Target, the hydrogenase maturation factor HypA from Youngiibacter: MHELPLTHRIFAQAMKAAEENGAVRIDAVYLKVGEMRDFIEEITQKYWDHISKGTIAEGAKVRFIRVPAAAGCSSCGEIFNFDWRSKAVTICPKCGSTDAALYSGSELEVVRIAIV

Starting binder, a nanobody (VHH): QVQLVESGGGPVEAGGSLRLSCAASGRTFNINAMAWFRQAPGKEREFLSVLQLKFDDASIADSVKGRFTMSRDPAKITVYLQMNGLKPEDTAVYYCAADSGDDNIVRLSPSDYDDWGQGTQVTVSS

The site lay along a strand of HypA running from Val110 to Val116, flanked by Asp27 and Tyr30 on another strand and by Ala17 and Asn21 on a helix. In the nanobody's CDR3 loop, Asn104, Val106 and Leu108 paired backbone to backbone with target Ile113 and Ile115, while Ile105 and Arg107 reached target Asn21. In CDR2, Asp57 formed a salt bridge with target Arg112.

Residues are numbered sequentially along each chain, not by an antibody scheme. All structures and effects on binding were computed predictions, not measurements. Each mutant carried one edit to the nanobody, made on the best design so far and compared with it.

The first mutant changed Asn104 to Val in CDR3, where the asparagine had made a backbone hydrogen bond with target Ile113. The edit was predicted to boost binding and was carried forward. Valine kept that bond and packed against target Val111, and its branched, nonpolar side chain probably suited the strand pairing. Elsewhere, binder Gln52 and Phe55 gained contacts with target Val111, binder Ser59 hydrogen-bonded to target Arg112, and binder Lys65 no longer lay near the like charge of target Arg63.

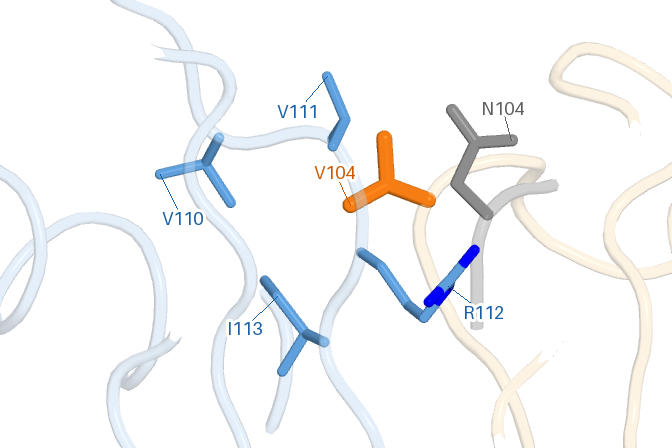
Asn104 to Val, with the old side chain in gray, the new one in orange, and target Val110, Val111, Arg112 and Ile113 in blue. The close-ups each come from a single predicted structure, whose polar contacts are dashed; the text follows the consensus of the predictions, so the two can differ.

In CDR2, Ser59 to Leu replaced a residue that hydrogen-bonded to target Tyr30 and Arg112. This was predicted to boost binding greatly, and the mutant became the best design so far. Leucine only grazed target Tyr30, Arg112 and Ala114. A nonpolar side chain may have covered this patch better, but such light contacts did not explain the size of the gain.

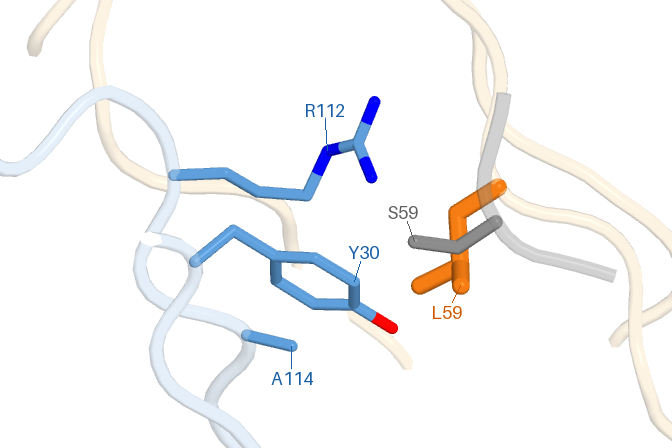
Ser59 to Leu, with target Tyr30, Arg112 and Ala114.

Arg107 to Ala shortened a CDR3 side chain that hydrogen-bonded to target Asn21, including its backbone, and rested against target Ile115. The edit was predicted to diminish binding sharply and was dropped. Alanine kept only a faint contact with Ile115, suggesting that arginine's reach and hydrogen-bond donors had tied the loop to the helix.

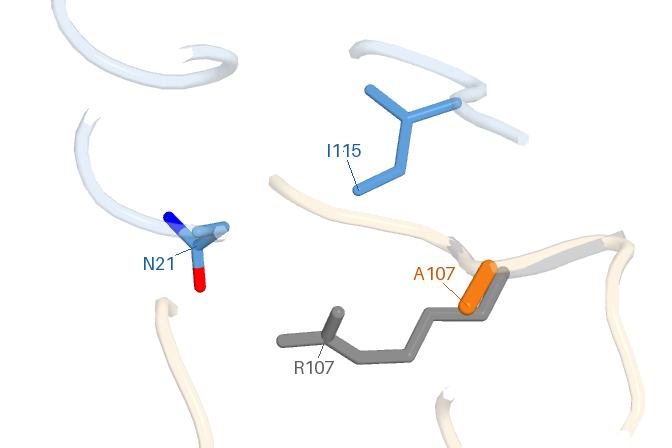
Arg107 to Ala, with target Asn21 and Ile115.

Leu108 to Trp enlarged a CDR3 residue that lay against target Asp27, Ala114 and Val116 and shared a backbone hydrogen bond with Ile115. Tryptophan was predicted to diminish binding severely, so leucine stayed. The complex could not be modelled reliably, leaving its contacts unknown, but the indole ring may have been too bulky for the space.

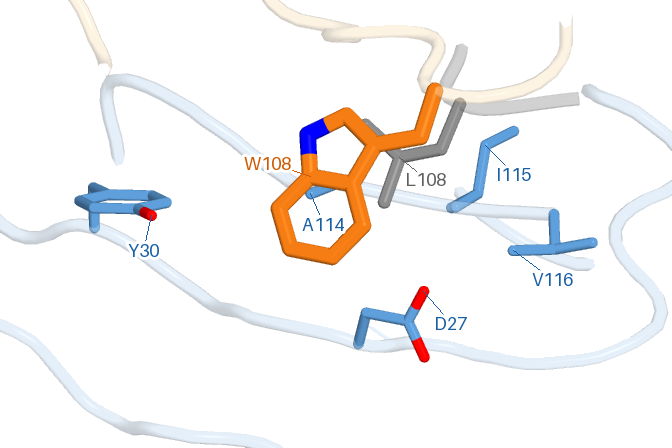
Leu108 to Trp, with target Asp27, Tyr30, Ala114, Ile115 and Val116.

Arg107 to Asn put a neutral polar residue in place of the arginine that engaged target Asn21 and Ile115. Predicted binding diminished greatly, and the edit was discarded. No dependable placement of the binder emerged. Asparagine can form hydrogen bonds but, like alanine, lacks arginine's length and charge, so polarity alone was probably insufficient.

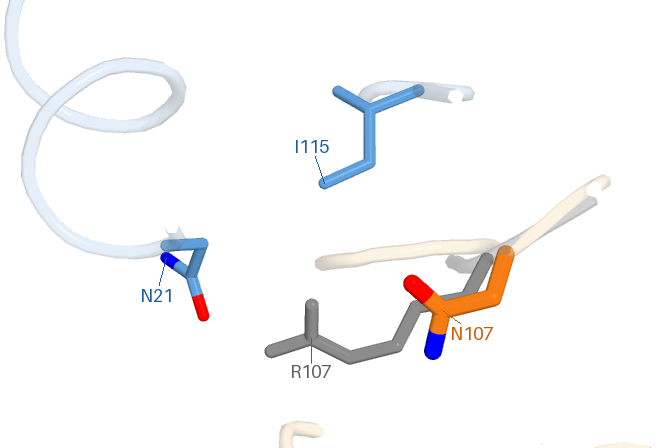
Arg107 to Asn, with target Asn21 and Ile115.

Phe55 to Ile removed a CDR2 aromatic ring that leaned on target Val111. The edit was predicted to boost binding and joined Val104 and Leu59 in the best design so far. Isoleucine only brushed target Arg112, so the contacts did not account for the gain. The smaller side chain may simply have been easier to accommodate.

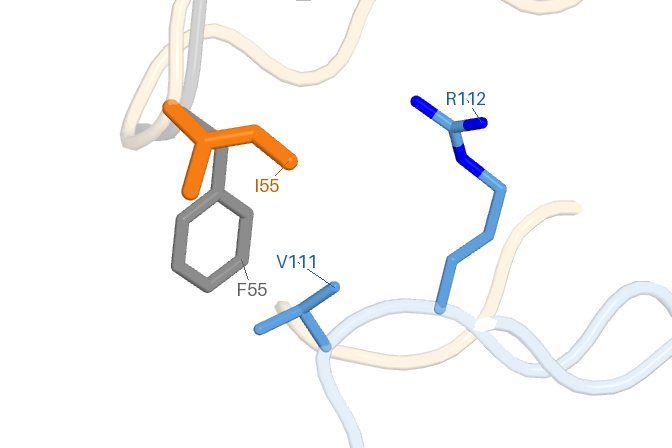
Phe55 to Ile, with target Val111 and Arg112.

Leu108 to Phe introduced a ring where leucine met target Asp27, Ala114 and Val116. It was predicted to diminish binding by a wide margin and was not kept. Phenylalanine still touched Asp27 and Ala114 but lost Val116 and the backbone hydrogen bond with target Ile115, although binder Asp57 gained a backbone hydrogen bond to target Arg112. The ring probably pried this end of the loop away from the strand.

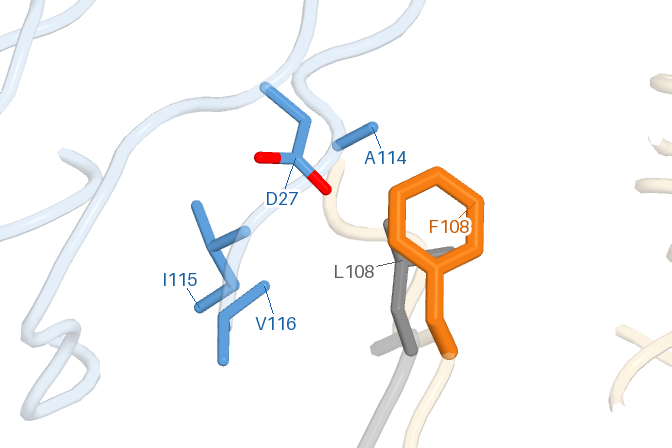
Leu108 to Phe, with target Asp27, Ala114, Ile115 and Val116.

Ala58 to Leu added bulk at a CDR2 position in marginal contact with target Arg112. This was predicted to diminish binding strongly, and alanine was retained. Leucine's contact with Arg112 was equally marginal, which left the loss unexplained. One possibility was a disturbance of the loop that positioned binder Asp57 and Leu59.

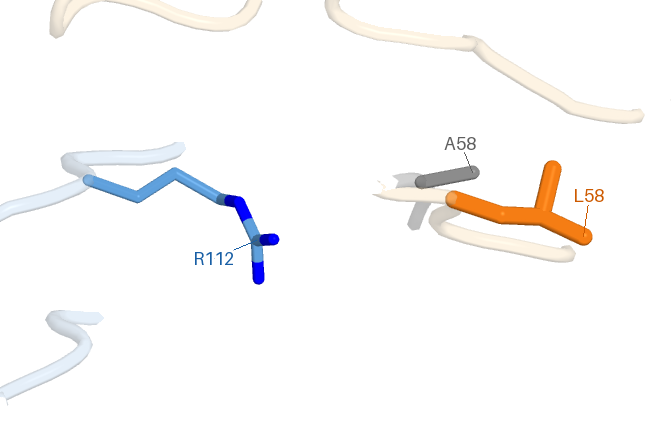
Ala58 to Leu, with target Arg112.

Gln52 to Trp replaced a CDR2 residue that hydrogen-bonded to the backbone of target Val111 and both bonded to and lay along target Arg112. The edit was predicted to diminish binding greatly and was set aside. Tryptophan still packed against Arg112 but made neither hydrogen bond, and binder Leu59 lost its own packing there. Glutamine's slim amide seemed to offer a bonding geometry that the rigid ring could not reproduce.

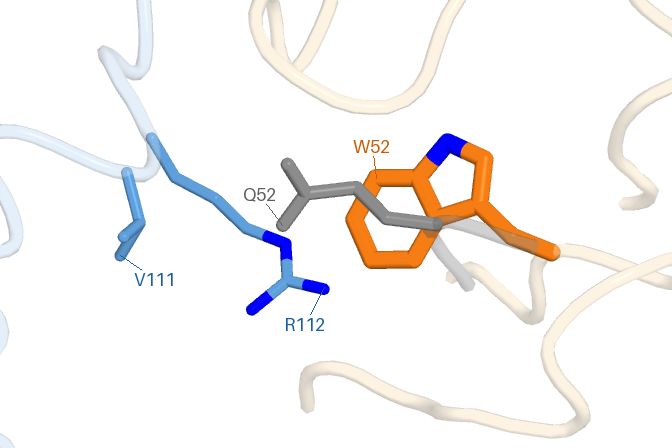
Gln52 to Trp, with target Val111 and Arg112.

Leu59 to Glu placed an acid where leucine, in the best design so far, rested on target Arg112. Glutamate was predicted to diminish binding steeply, so leucine remained. It packed against target Tyr30 and formed no salt bridge with Arg112. Its carboxylate lay near target Asp27, making charge repulsion a likely cause.

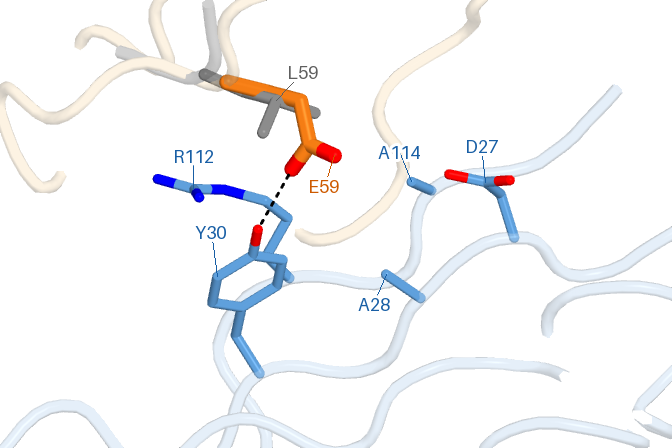
Leu59 to Glu, with target Asp27, Tyr30, Arg112 and Ala114.

Val106 to Ile added one carbon to a CDR3 residue that contacted target Arg112 and Ala114 and paired with the backbone of Ile113 and Ile115. The edit was predicted to diminish binding and was not adopted. Isoleucine preserved all these contacts, so they offered no explanation, though room in the middle of the paired segment may have been tight.

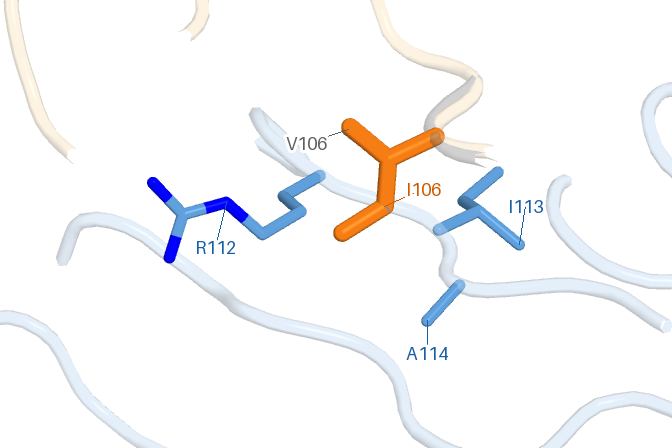
Val106 to Ile, with target Arg112, Ile113 and Ala114.

Ile105 to Ala trimmed a CDR3 side chain lodged between Ala17 and Asn21 of the target helix and Ile113 and Ile115 of the strand. Predicted binding diminished sharply, and isoleucine was kept. Alanine touched the other residues but no longer reached Ala17, probably leaving this largely nonpolar groove underfilled. Binder Asp102 and Asp57 gained hydrogen bonds to the target, but Asp102 also approached the like charge of target Glu20, and binder Gln52 lost its bond to target Val111.

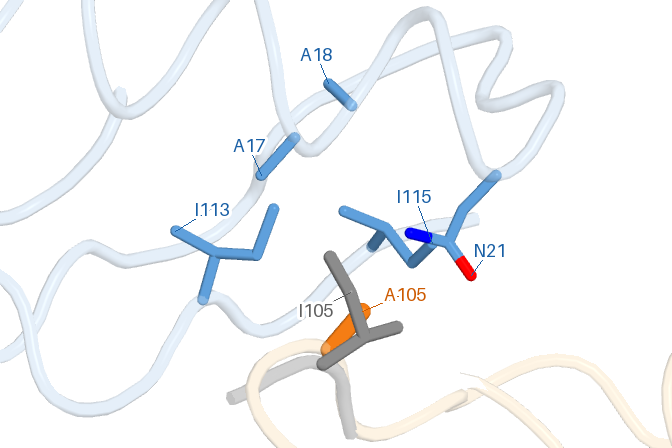
Ile105 to Ala, with target Ala17, Asn21, Ile113 and Ile115.

Asp102 to Leu removed a charge from a CDR3 position that only skimmed target Asn21. It was predicted to diminish binding greatly and was rejected. Leucine touched Asn21 just as lightly, while binder Leu59 lost its packing on target Arg112. The local contacts did not explain the result; aspartate may have supported the loop's shape or better suited exposure to water.

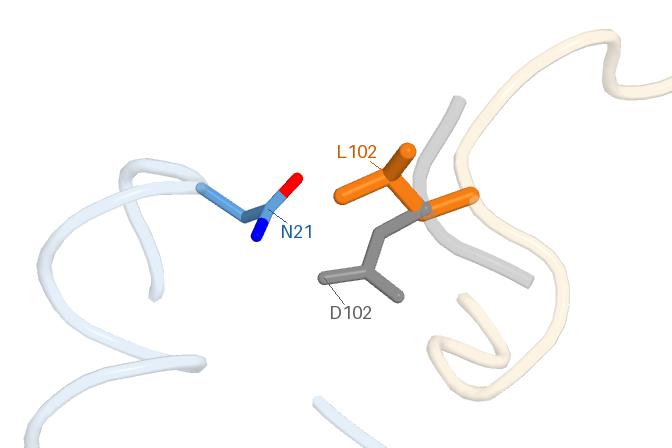
Asp102 to Leu, with target Asn21.

Leu59 to Met exchanged the branched side chain lying on target Arg112 for an unbranched one. This was predicted to leave binding essentially unchanged, and the best design so far kept leucine. Methionine contacted target Arg112 and Ala114, and binder Asp57 gained a backbone hydrogen bond to Arg112. The position appeared to accept either nonpolar residue, with no evident benefit from the extra contacts.

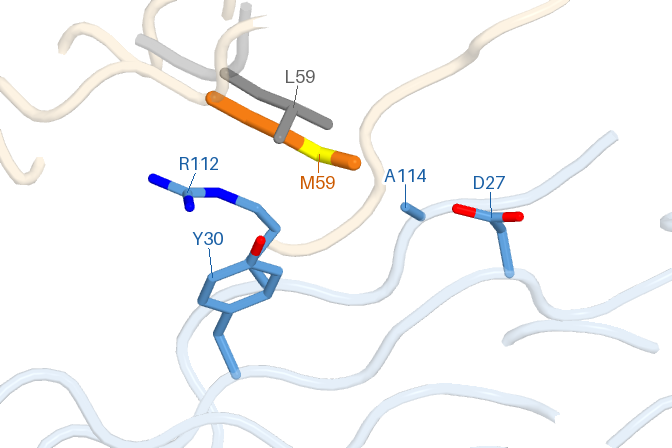
Leu59 to Met, with target Asp27, Tyr30, Arg112 and Ala114.

Leu108 to Asp put a short acid where leucine covered target Asp27, Ala114 and Val116. The edit was predicted to diminish binding severely and was dropped. The modelled complex was too uncertain to assign contacts. Aspartate would plausibly have sacrificed nonpolar packing while bringing a like charge toward target Asp27.

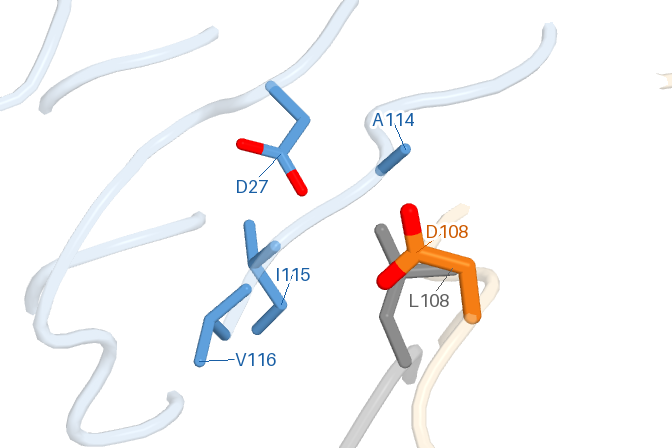
Leu108 to Asp, with target Asp27, Ala114, Ile115 and Val116.

Val106 to Met lengthened the side chain that sat against target Arg112 and Ala114 at the centre of the backbone pairing. Methionine was predicted to diminish binding greatly, so valine stayed. The binder could not be placed with confidence. Together with the isoleucine mutant, this suggested that the position had little room for anything larger than valine.

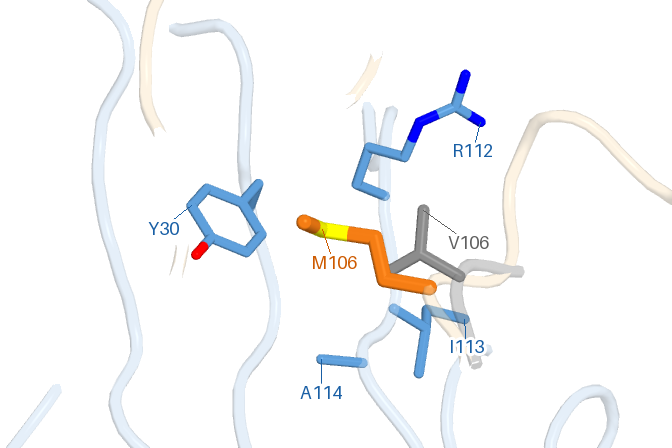
Val106 to Met, with target Tyr30, Arg112, Ile113 and Ala114.

Val104 to Asp introduced a charge where valine packed against target Val111 and paired with Ile113. It was predicted to diminish binding strongly and was not carried forward. The backbone bond survived, and binder Asp57 gained one to target Arg112, but the Val111 packing disappeared. The original asparagine had also lacked that contact, pointing to a preference for a nonpolar, strand-favoring residue.

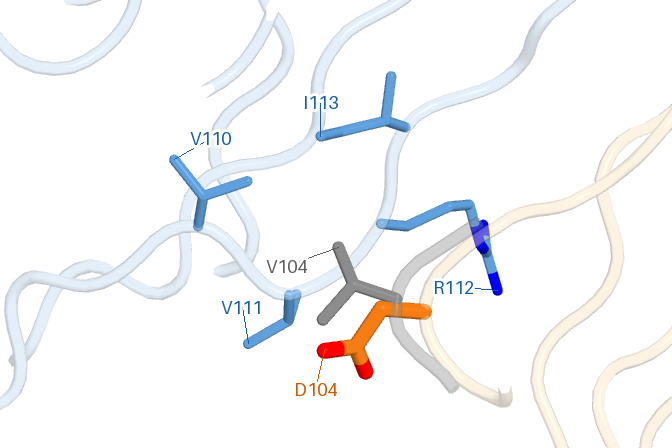
Val104 to Asp, with target Val110, Val111, Arg112 and Ile113.

Ile105 to Lys substituted a long, basic side chain for the one nestled among target Ala17, Asn21, Ile113 and Ile115. This was predicted to diminish binding greatly, and isoleucine remained. No trustworthy bound arrangement was found. Burying a charge in this mostly nonpolar groove would probably have been costly.

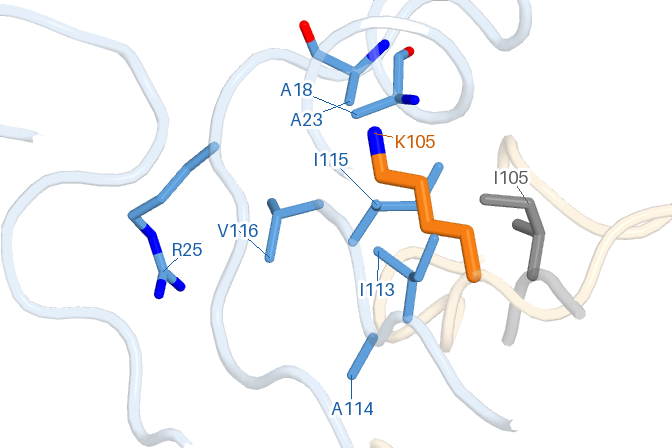
Ile105 to Lys, laid onto the earlier design's pose, with target Ala18, Ala23, Arg25 and Ile113 through Val116.

The best design overall combined Asn104 to Val, Ser59 to Leu and Phe55 to Ile. Together these edits were predicted to boost binding greatly over the starting nanobody, and the interface was modelled with confidence.

Final sequence: QVQLVESGGGPVEAGGSLRLSCAASGRTFNINAMAWFRQAPGKEREFLSVLQLKIDDALIADSVKGRFTMSRDPAKITVYLQMNGLKPEDTAVYYCAADSGDDVIVRLSPSDYDDWGQGTQVTVSS

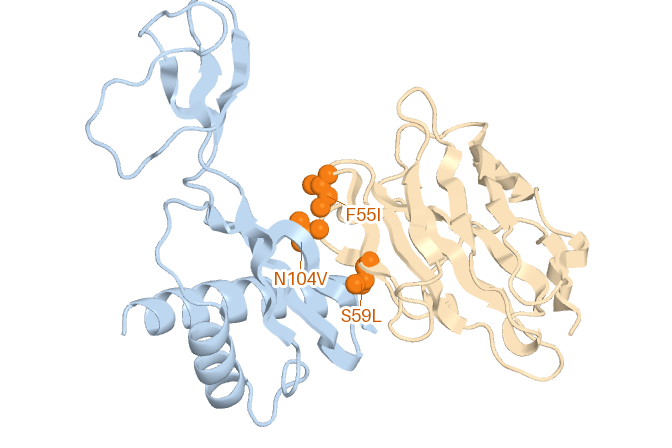
The whole final complex, with the target in pale blue, the binder in pale orange, and side chains that differ from the start as orange spheres.

Against HypA, the predictions favored a binder whose CDR3 paired with the backbone of target Ile113 and Ile115 and carried closely fitted side chains. These were valine at 104 against target Val111, isoleucine at 105 between helix and strand, a compact valine at 106, a long hydrogen-bonding arginine at 107 reaching target Asn21, and leucine at 108 over target Ala114 and Val116. In CDR2, they favored surrounding target Arg112 with hydrogen bonds from Gln52, a salt bridge from Asp57, which was never edited, and leucine or methionine at 59. Isoleucine was preferred to phenylalanine at 55.

On the binder, the predictions argued against aromatic rings at 52 and 108, extra bulk at 58 and 106, shorter side chains at 105 and 107, acids at 59, 104 and 108, and lysine at 105. They also disfavored leucine in place of Asp102, which, like Ala58, hardly contacted the target and yet was sensitive to replacement.